Scientist: The target is a dUTP diphosphatase from Caudoviricetes: MQLNVKRNSPHAVMPTYATEGSACFDIYAIAARPDERNNAIYLETGLVFEIPEGYALMIYSRSGQGFKNDTRLSNCVGIIDSDYTGEVAIKLVCDRPTGEYPPIDLTKAQAQAMLVPVPRVVLTEVDTVKKTARGANGFGSTDNKKA

The starting binder is a nanobody: QVQLVESGGGLVQAGDSLRLSCAASGRTFGLLSAGWFRQALGKEREFVAVINLSGGTTYYTDSVKGRFTISRDNAKNTVYLQMNSLKPEDTAVYYCARAFAIVPNPILFDRNFYYWGQGTQVTVSS

Predicted structure:
Amino acid sequence: MQLNVKRNSPHAVMPTYATEGSACFDIYAIAARPDERNNAIYLETGLVFEIPEGYALMIYSRSGQGFKNDTRLSNCVGIIDSDYTGEVAIKLVCDRPTGEYPPIDLTKAQAQAMLVPVPRVVLTEVDTVKKTARGANGFGSTDNKKA
Amino acid sequence: QVQLVESGGGLVQAGDSLRLSCAASGRTFGLLSAGWFRQALGKEREFVAVINLSGGTTYYTDSVKGRFTISRDNAKNTVYLQMNSLKPEDTAVYYCARAFAIVPNPILFDRNFYYWGQGTQVTVSS
């Protein structure tokens, strides 16, 4: 399956999978600047993705940033719709109580992403839903099930 | 707010040395790169030297390699440019600047340096 990528700058880095087993491809940035939030950094990628209809691009934090630097995407998960034709941006925050900016090293990937099929639904209001063995029971309700 | 104050400029003769200083104050967290840029009369501003404040990696434009040395004192939030063997071509306004990232490639310097000083004049007469 092909995903077309346009570089809006000759300095933009084409995304790559780090290994054969990688679920996400890595996204690099070319610029870092503060935004109006004191502990947040806006990152320009220079990348535009031509996302096929029926899919979305999901952008996630990298585990190393989270574990080592308490750093995450401001919006948790970036959702890039198939009709979005703008440049992808990344905004990172640091969760440390000192209010420090996340440390940014532009030699490394700043986020990771995967293309996900997203079925569109017709939302239909109903008065009742079908019964199941689980019913309204959650939170491990089947753990005590007697056969 | 971040404030950058340059000092050490002046008028010198070719072959002389000067040392520029740049003190940073205010909210300096996350300013991981520092640099010196210069603008000669009628020319575009160009990078001179950049240092990664964490690891100490340095970059120099070709025309100053071997003559200029960038250094830092992280405890004083100060960056220095030692300029030796000065030439008339080094005449320019020198600007101190800071960036919010480790920036690995001189091509990216222009878009990453966010805070700037007001500049100090260096004039080298023949």

Numbering sequentially along each chain, rather than by an antibody scheme, how does it sit?

Colleague: Mostly on its CDR3 loop, which covers the target's His11, Ile30 to Pro34, and Ile104 to Thr107. Binder Ile102 pairs backbone to backbone with target Ile104 and Leu106, and binder Arg111 forms a salt bridge with target Glu44. CDR1 reaches the target loop around Tyr101. All structures and outcomes here are computed predictions, untested by experiment.

Scientist: Call the best design so far the template. The first mutant has valine in place of Phe100, which packs on target Pro34, Ile41 and Tyr101, and asparagine in place of Tyr114, which rests on target Pro34. Does that strengthen or weaken the complex?

Colleague: It strengthens it, by prediction, so this becomes the template. Val100 keeps those contacts and adds target Ala32, whose backbone also hydrogen-bonds to Asn114. Binder Arg111 loses its salt bridge. Smaller side chains may let the loop settle closer, though either mutation could be responsible.

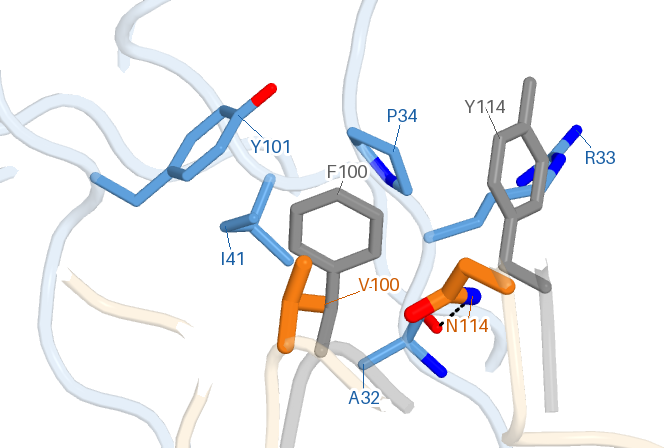
Valine replaces Phe100 and asparagine replaces Tyr114 near target Ala32, Pro34 and Ile41, with old side chains gray, new ones orange and target residues blue. The close-ups each come from a single predicted structure, whose polar contacts are dashed; only those that persist from model to model count as bonds in the text.

Scientist: Binder Arg27 hydrogen-bonds to target Asn38, Tyr101 and the Gly99 backbone. With tyrosine in its place, can the mutant out-bind the template?

Colleague: No, it is predicted to fall short. Tyr27 keeps the packing and the Gly99 bond but loses the other two. Arginine's flexible reach and multiple donors probably suit this polar loop better.

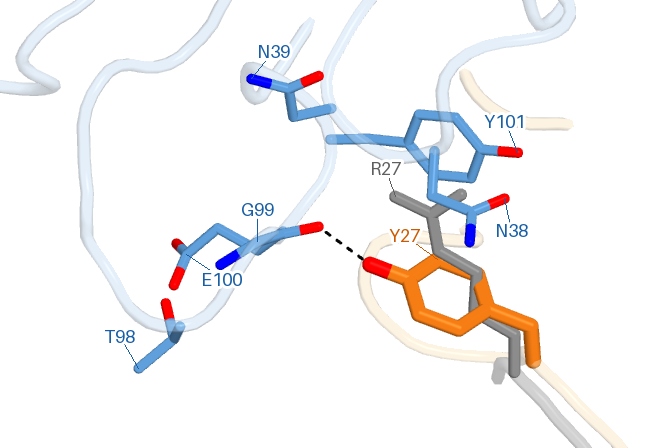
Tyrosine replaces Arg27 near target Asn38, Gly99 and Tyr101.

Scientist: Take isoleucine in place of Leu32, which packs on target Pro103, and glutamine in place of Asn112, which touches target Ala31 and bonds to the Ile30 and Ala32 backbones. Which binds more strongly, mutant or template?

Colleague: The template, by a wide predicted margin. Ile32 leaves Pro103 and only grazes target Ile104, while Gln112 retains just the Ile30 bond. Altered branching or extra length could each spoil a close fit.

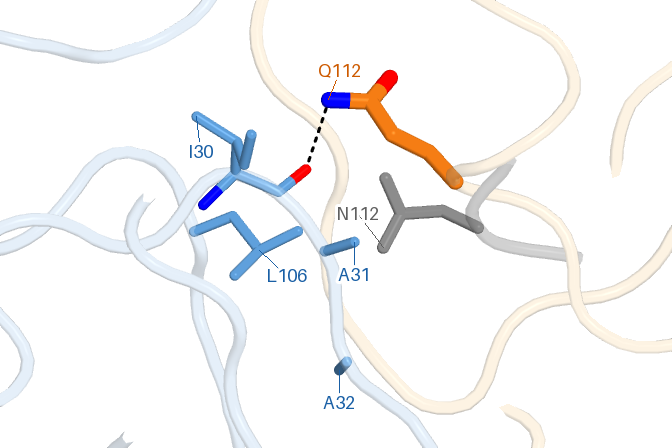
Glutamine replaces Asn112 near target Ile30, Ala31 and Ala32.

Scientist: What about tryptophan in place of Phe29, which lies against target Glu100, with histidine in place of Val100, which sits on target Ala32, Pro34, Ile41 and Tyr101? Better, worse or a tie?

Colleague: Worse, as modelled. Trp29 spreads onto target Gly99 and Tyr101, but His100 misses Ala32, and binder Arg27 loses its bonds to Gly99 and Tyr101. The added bulk may displace a useful neighbour.

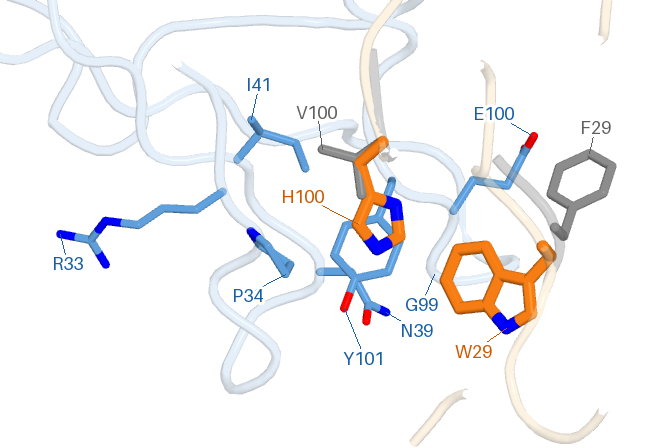
Histidine replaces Val100 and tryptophan replaces Phe29 near target Pro34, Ile41, Glu100 and Tyr101.

Scientist: Suppose we have alanine in place of Val100, on that same patch, and tyrosine in place of Asn112, against the target's Ile30 to Ala32. Does that hurt or help?

Colleague: It hurts predicted binding badly, leaving no reliable pose. Alanine may underfill the patch, or tyrosine may be too large beside the target backbone; this pair cannot tell us which.

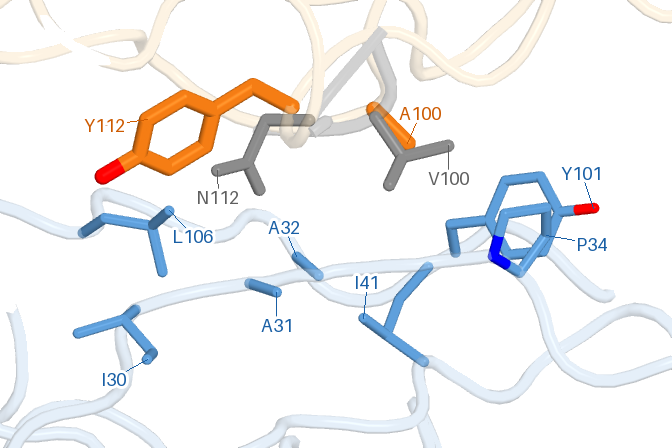
Alanine replaces Val100 and tyrosine replaces Asn112, laid onto the earlier design's pose near target Ile30, Ala32 and Pro34.

Scientist: Neither Val103 nor Pro106 of the binder holds a steady contact. How would leucine in place of Val103 and arginine in place of Pro106 change the interaction?

Colleague: They would be expected to strengthen it, and both carry forward into the template. Arg106 bonds to the target's His11 backbone, while Leu103 just brushes target Leu106. Binder Phe109 takes over from Leu108 against His11, and the Arg111 salt bridge returns, although Asn112 loses its Ala32 bond. The gain may come from the loop resettling as a whole.

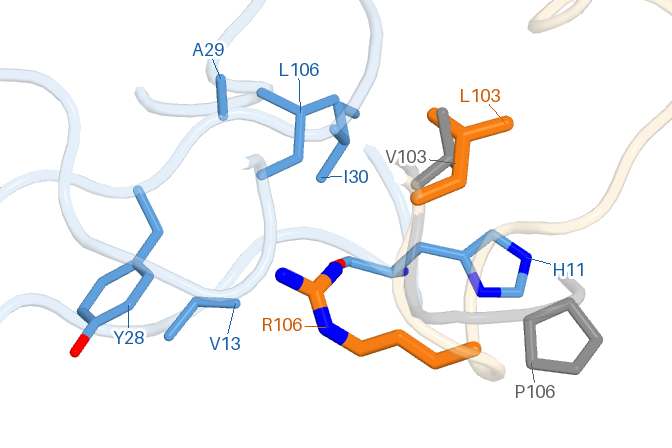
Arginine replaces Pro106 and leucine replaces Val103 near target His11 and Leu106, with the old binder laid onto the new pose.

Scientist: Consider tyrosine in place of Phe29, still on target Glu100, and tyrosine in place of Ile107, which packs on target Ile30 and Leu106. Is the complex stronger or weaker?

Colleague: Neither, in the prediction, so the template stays. Both keep their contacts, and Tyr107 adds packing and a backbone hydrogen bond at target His11. The contacts don't explain why that brings no gain.

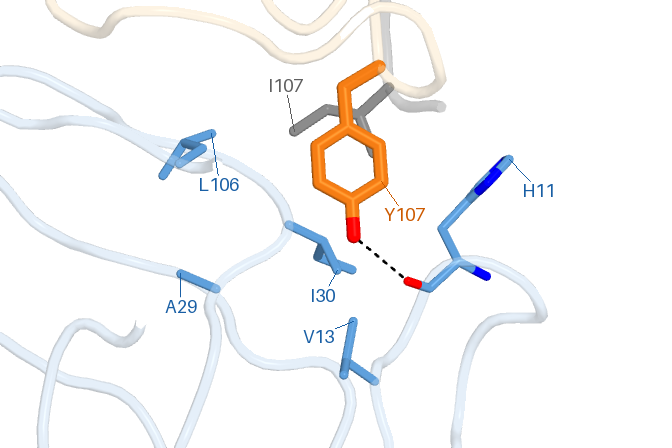
Tyrosine replaces Ile107 near target His11, Ile30 and Leu106.

Scientist: Binder Asn112 now bonds to the target's Ile30 backbone and touches Ala31. Can threonine in its place beat the template?

Colleague: No, it falls far short, with no dependable pose predicted. Threonine is shorter and branches early, so it may be unable to make that bond. Glutamine and tyrosine also appeared in much weaker mutants, but this one isolates the position.

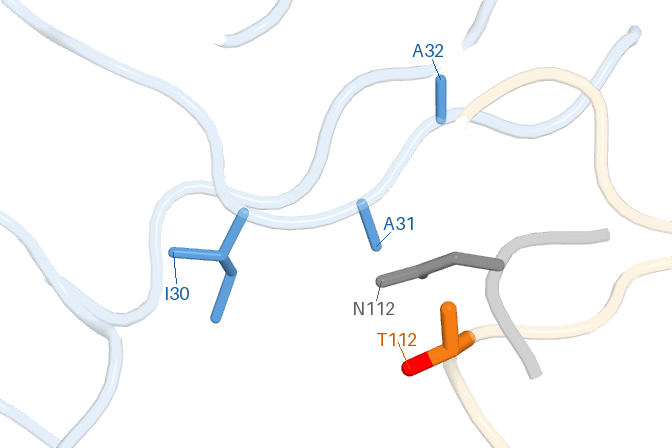
Threonine replaces Asn112 near target Ile30, Ala31 and Ala32.

Scientist: How does the template rank against serine in place of Pro104, which touches target Leu106 and Thr107, plus leucine in place of Phe109, which touches target His11?

Colleague: Their predicted binding looks equivalent, so neither mutation is kept. Ser104 holds only Thr107, and Leu109 still meets His11. Neither ring seems essential.

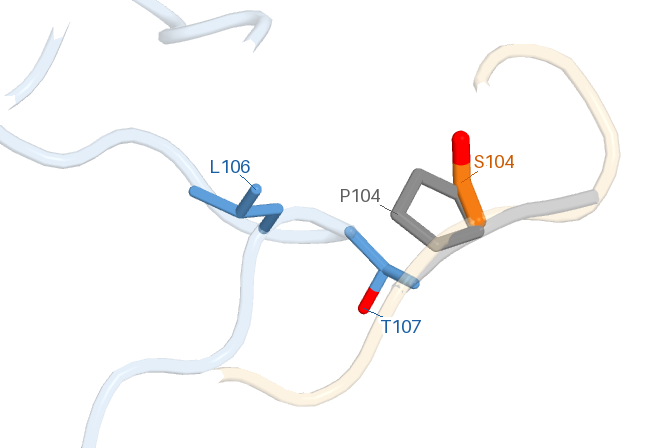
Serine replaces Pro104 near target Leu106 and Thr107.

Scientist: Binder Tyr115 packs against target Glu36 and hydrogen-bonds to it. Is glutamine in place of Tyr115 better, worse or level?

Colleague: Far worse, with no convincing pose computed. Glutamine can hydrogen-bond too, so the ring's reach and rigidity probably matter, perhaps also in supporting the binder's own loop.

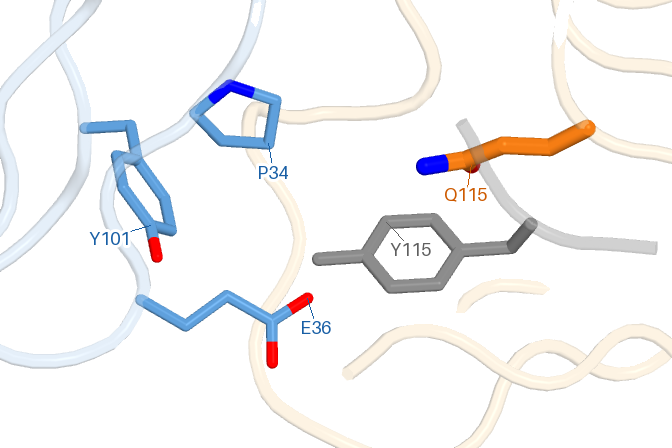
Glutamine replaces Tyr115 near target Pro34, Glu36 and Tyr101.

Scientist: Try glycine in place of Phe109, against target His11, and histidine in place of Asn114, which touches target Pro34 and bonds to the Ala32 backbone. Help or harm?

Colleague: Harm, according to the prediction. His114 keeps both contacts and adds target Arg33, but Gly109 has no lasting contact. Lost packing or a looser loop is a plausible cause, though histidine may contribute.

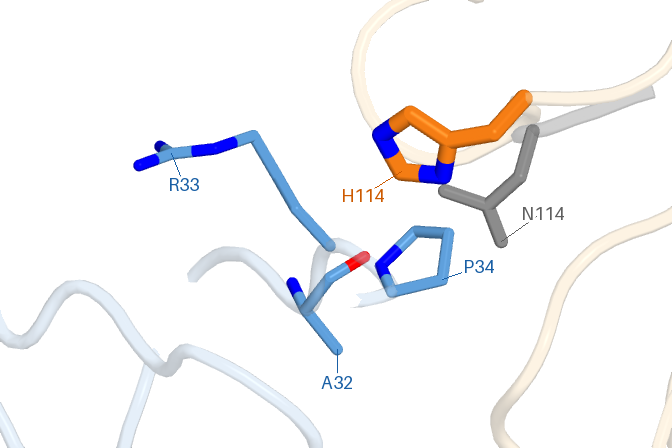
Histidine replaces Asn114 near target Ala32, Arg33 and Pro34.

Scientist: How would binding change with serine in place of Phe29, on target Glu100, and serine in place of Ala101, on target Ile104 and Leu106?

Colleague: It likely wouldn't change in the model, so the template stands. Ser29 merely skims target Glu100 and Tyr101, while Ser101 packs as alanine does. The ring at binder position 29 appears dispensable.

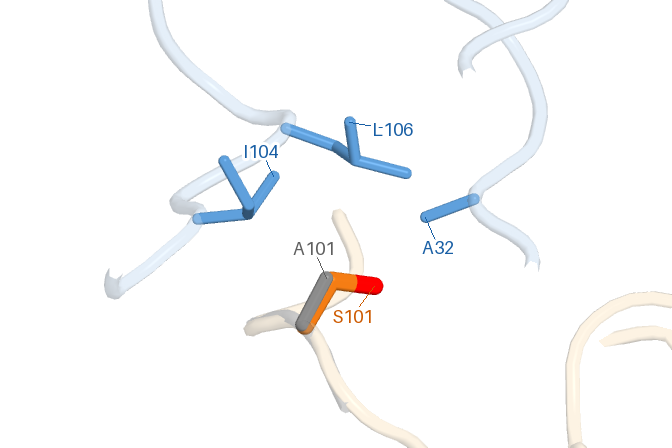
Serine replaces Ala101 near target Ala32, Ile104 and Leu106.

Scientist: Does aspartate in place of Asn114, the partner of target Ala32 and Pro34, strengthen or weaken the complex?

Colleague: It weakens it greatly in the prediction, and no credible pose emerges. Aspartate has asparagine's shape but cannot donate a hydrogen bond to a backbone carbonyl. The original tyrosine managed without that bond, so burying a negative charge is probably part of the cost.

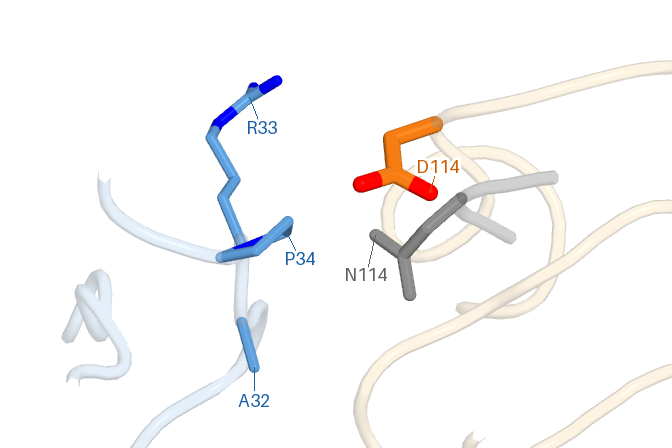
Aspartate replaces Asn114 near target Ala32, Arg33 and Pro34.

Scientist: With leucine in place of Ile107, which lies on target Ile30 and Leu106, can the mutant outdo the template?

Colleague: Yes, it is predicted to, and it becomes the template. Leu107 keeps both contacts and adds target His11. Tyrosine also reached His11 in a mutant that only tied, so leucine's shape may matter more than the extra contact.

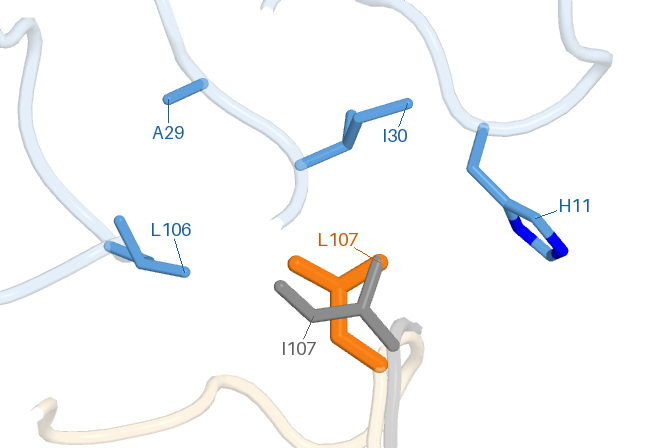
Leucine replaces Ile107 near target His11, Ile30 and Leu106.

Scientist: Take phenylalanine in place of Val100, now on target Ala32, Pro34 and Ile41, and glutamate in place of Leu107, on target His11, Ile30 and Leu106. Which ranks higher, mutant or template?

Colleague: The template is predicted to bind more strongly. Phe100 loses Ala32, and Glu107 keeps only a glancing contact with His11. A carboxylate probably suits the greasy Ile30 and Leu106 poorly, but the two effects aren't separated.

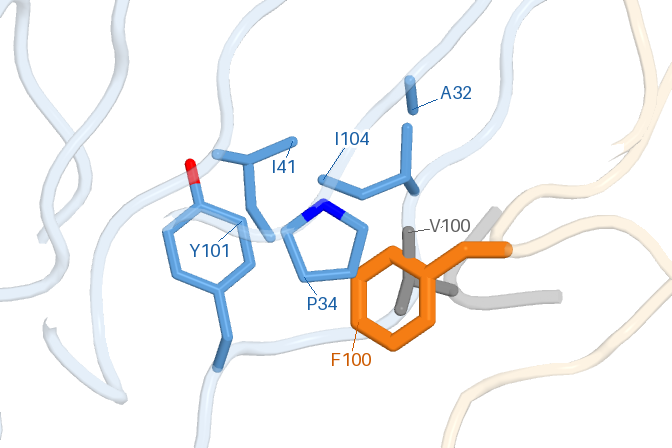
Phenylalanine replaces Val100 near target Ala32, Pro34 and Ile41.

Scientist: Which design is best overall?

Colleague: The one carrying Val100, Leu103, Arg106, Leu107 and Asn114, predicted to bind far better than the start and with a confidently modelled interface: QVQLVESGGGLVQAGDSLRLSCAASGRTFGLLSAGWFRQALGKEREFVAVINLSGGTTYYTDSVKGRFTISRDNAKNTVYLQMNSLKPEDTAVYYCARAVAILPNRLLFDRNFNYWGQGTQVTVSS

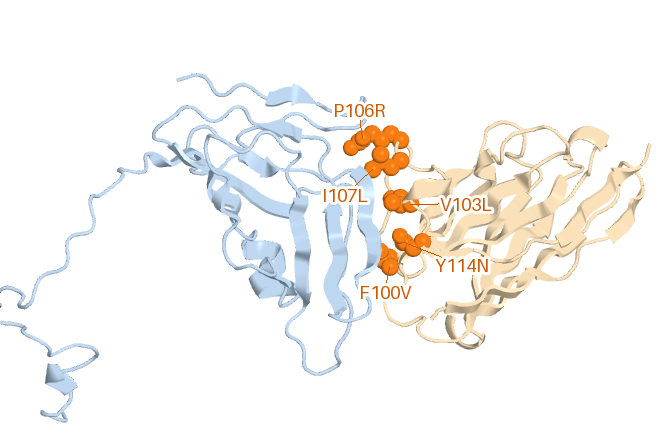
The final complex shows the target in pale blue, the binder in pale orange and side chains differing from the start as orange spheres.

Scientist: So what does this target want from a binder?

Colleague: The predictions favor neutral hydrogen-bonding side chains against its exposed backbone: binder Asn112 at target Ile30, and Asn114 at Ala32. They favor binder Tyr115 at target Glu36, Arg27 at the Gly99 to Tyr101 loop, and Leu107 among His11, Ile30 and Leu106. Binder Val100 on the Pro34 and Ile41 patch and Arg106 at His11 also look useful, though each arrived with another mutation. Binder Ile102's backbone pairing persists, but was never varied.

Binder positions 29, 101 and 104 tolerate serine, and 109 tolerates leucine. The clearest things to avoid in the binder are threonine at 112, aspartate at 114, glutamine at 115 and tyrosine at 27, with weaker evidence against glutamate at 107 and glycine at 109. Throughout, the predictions reward a close fit more than extra contacts.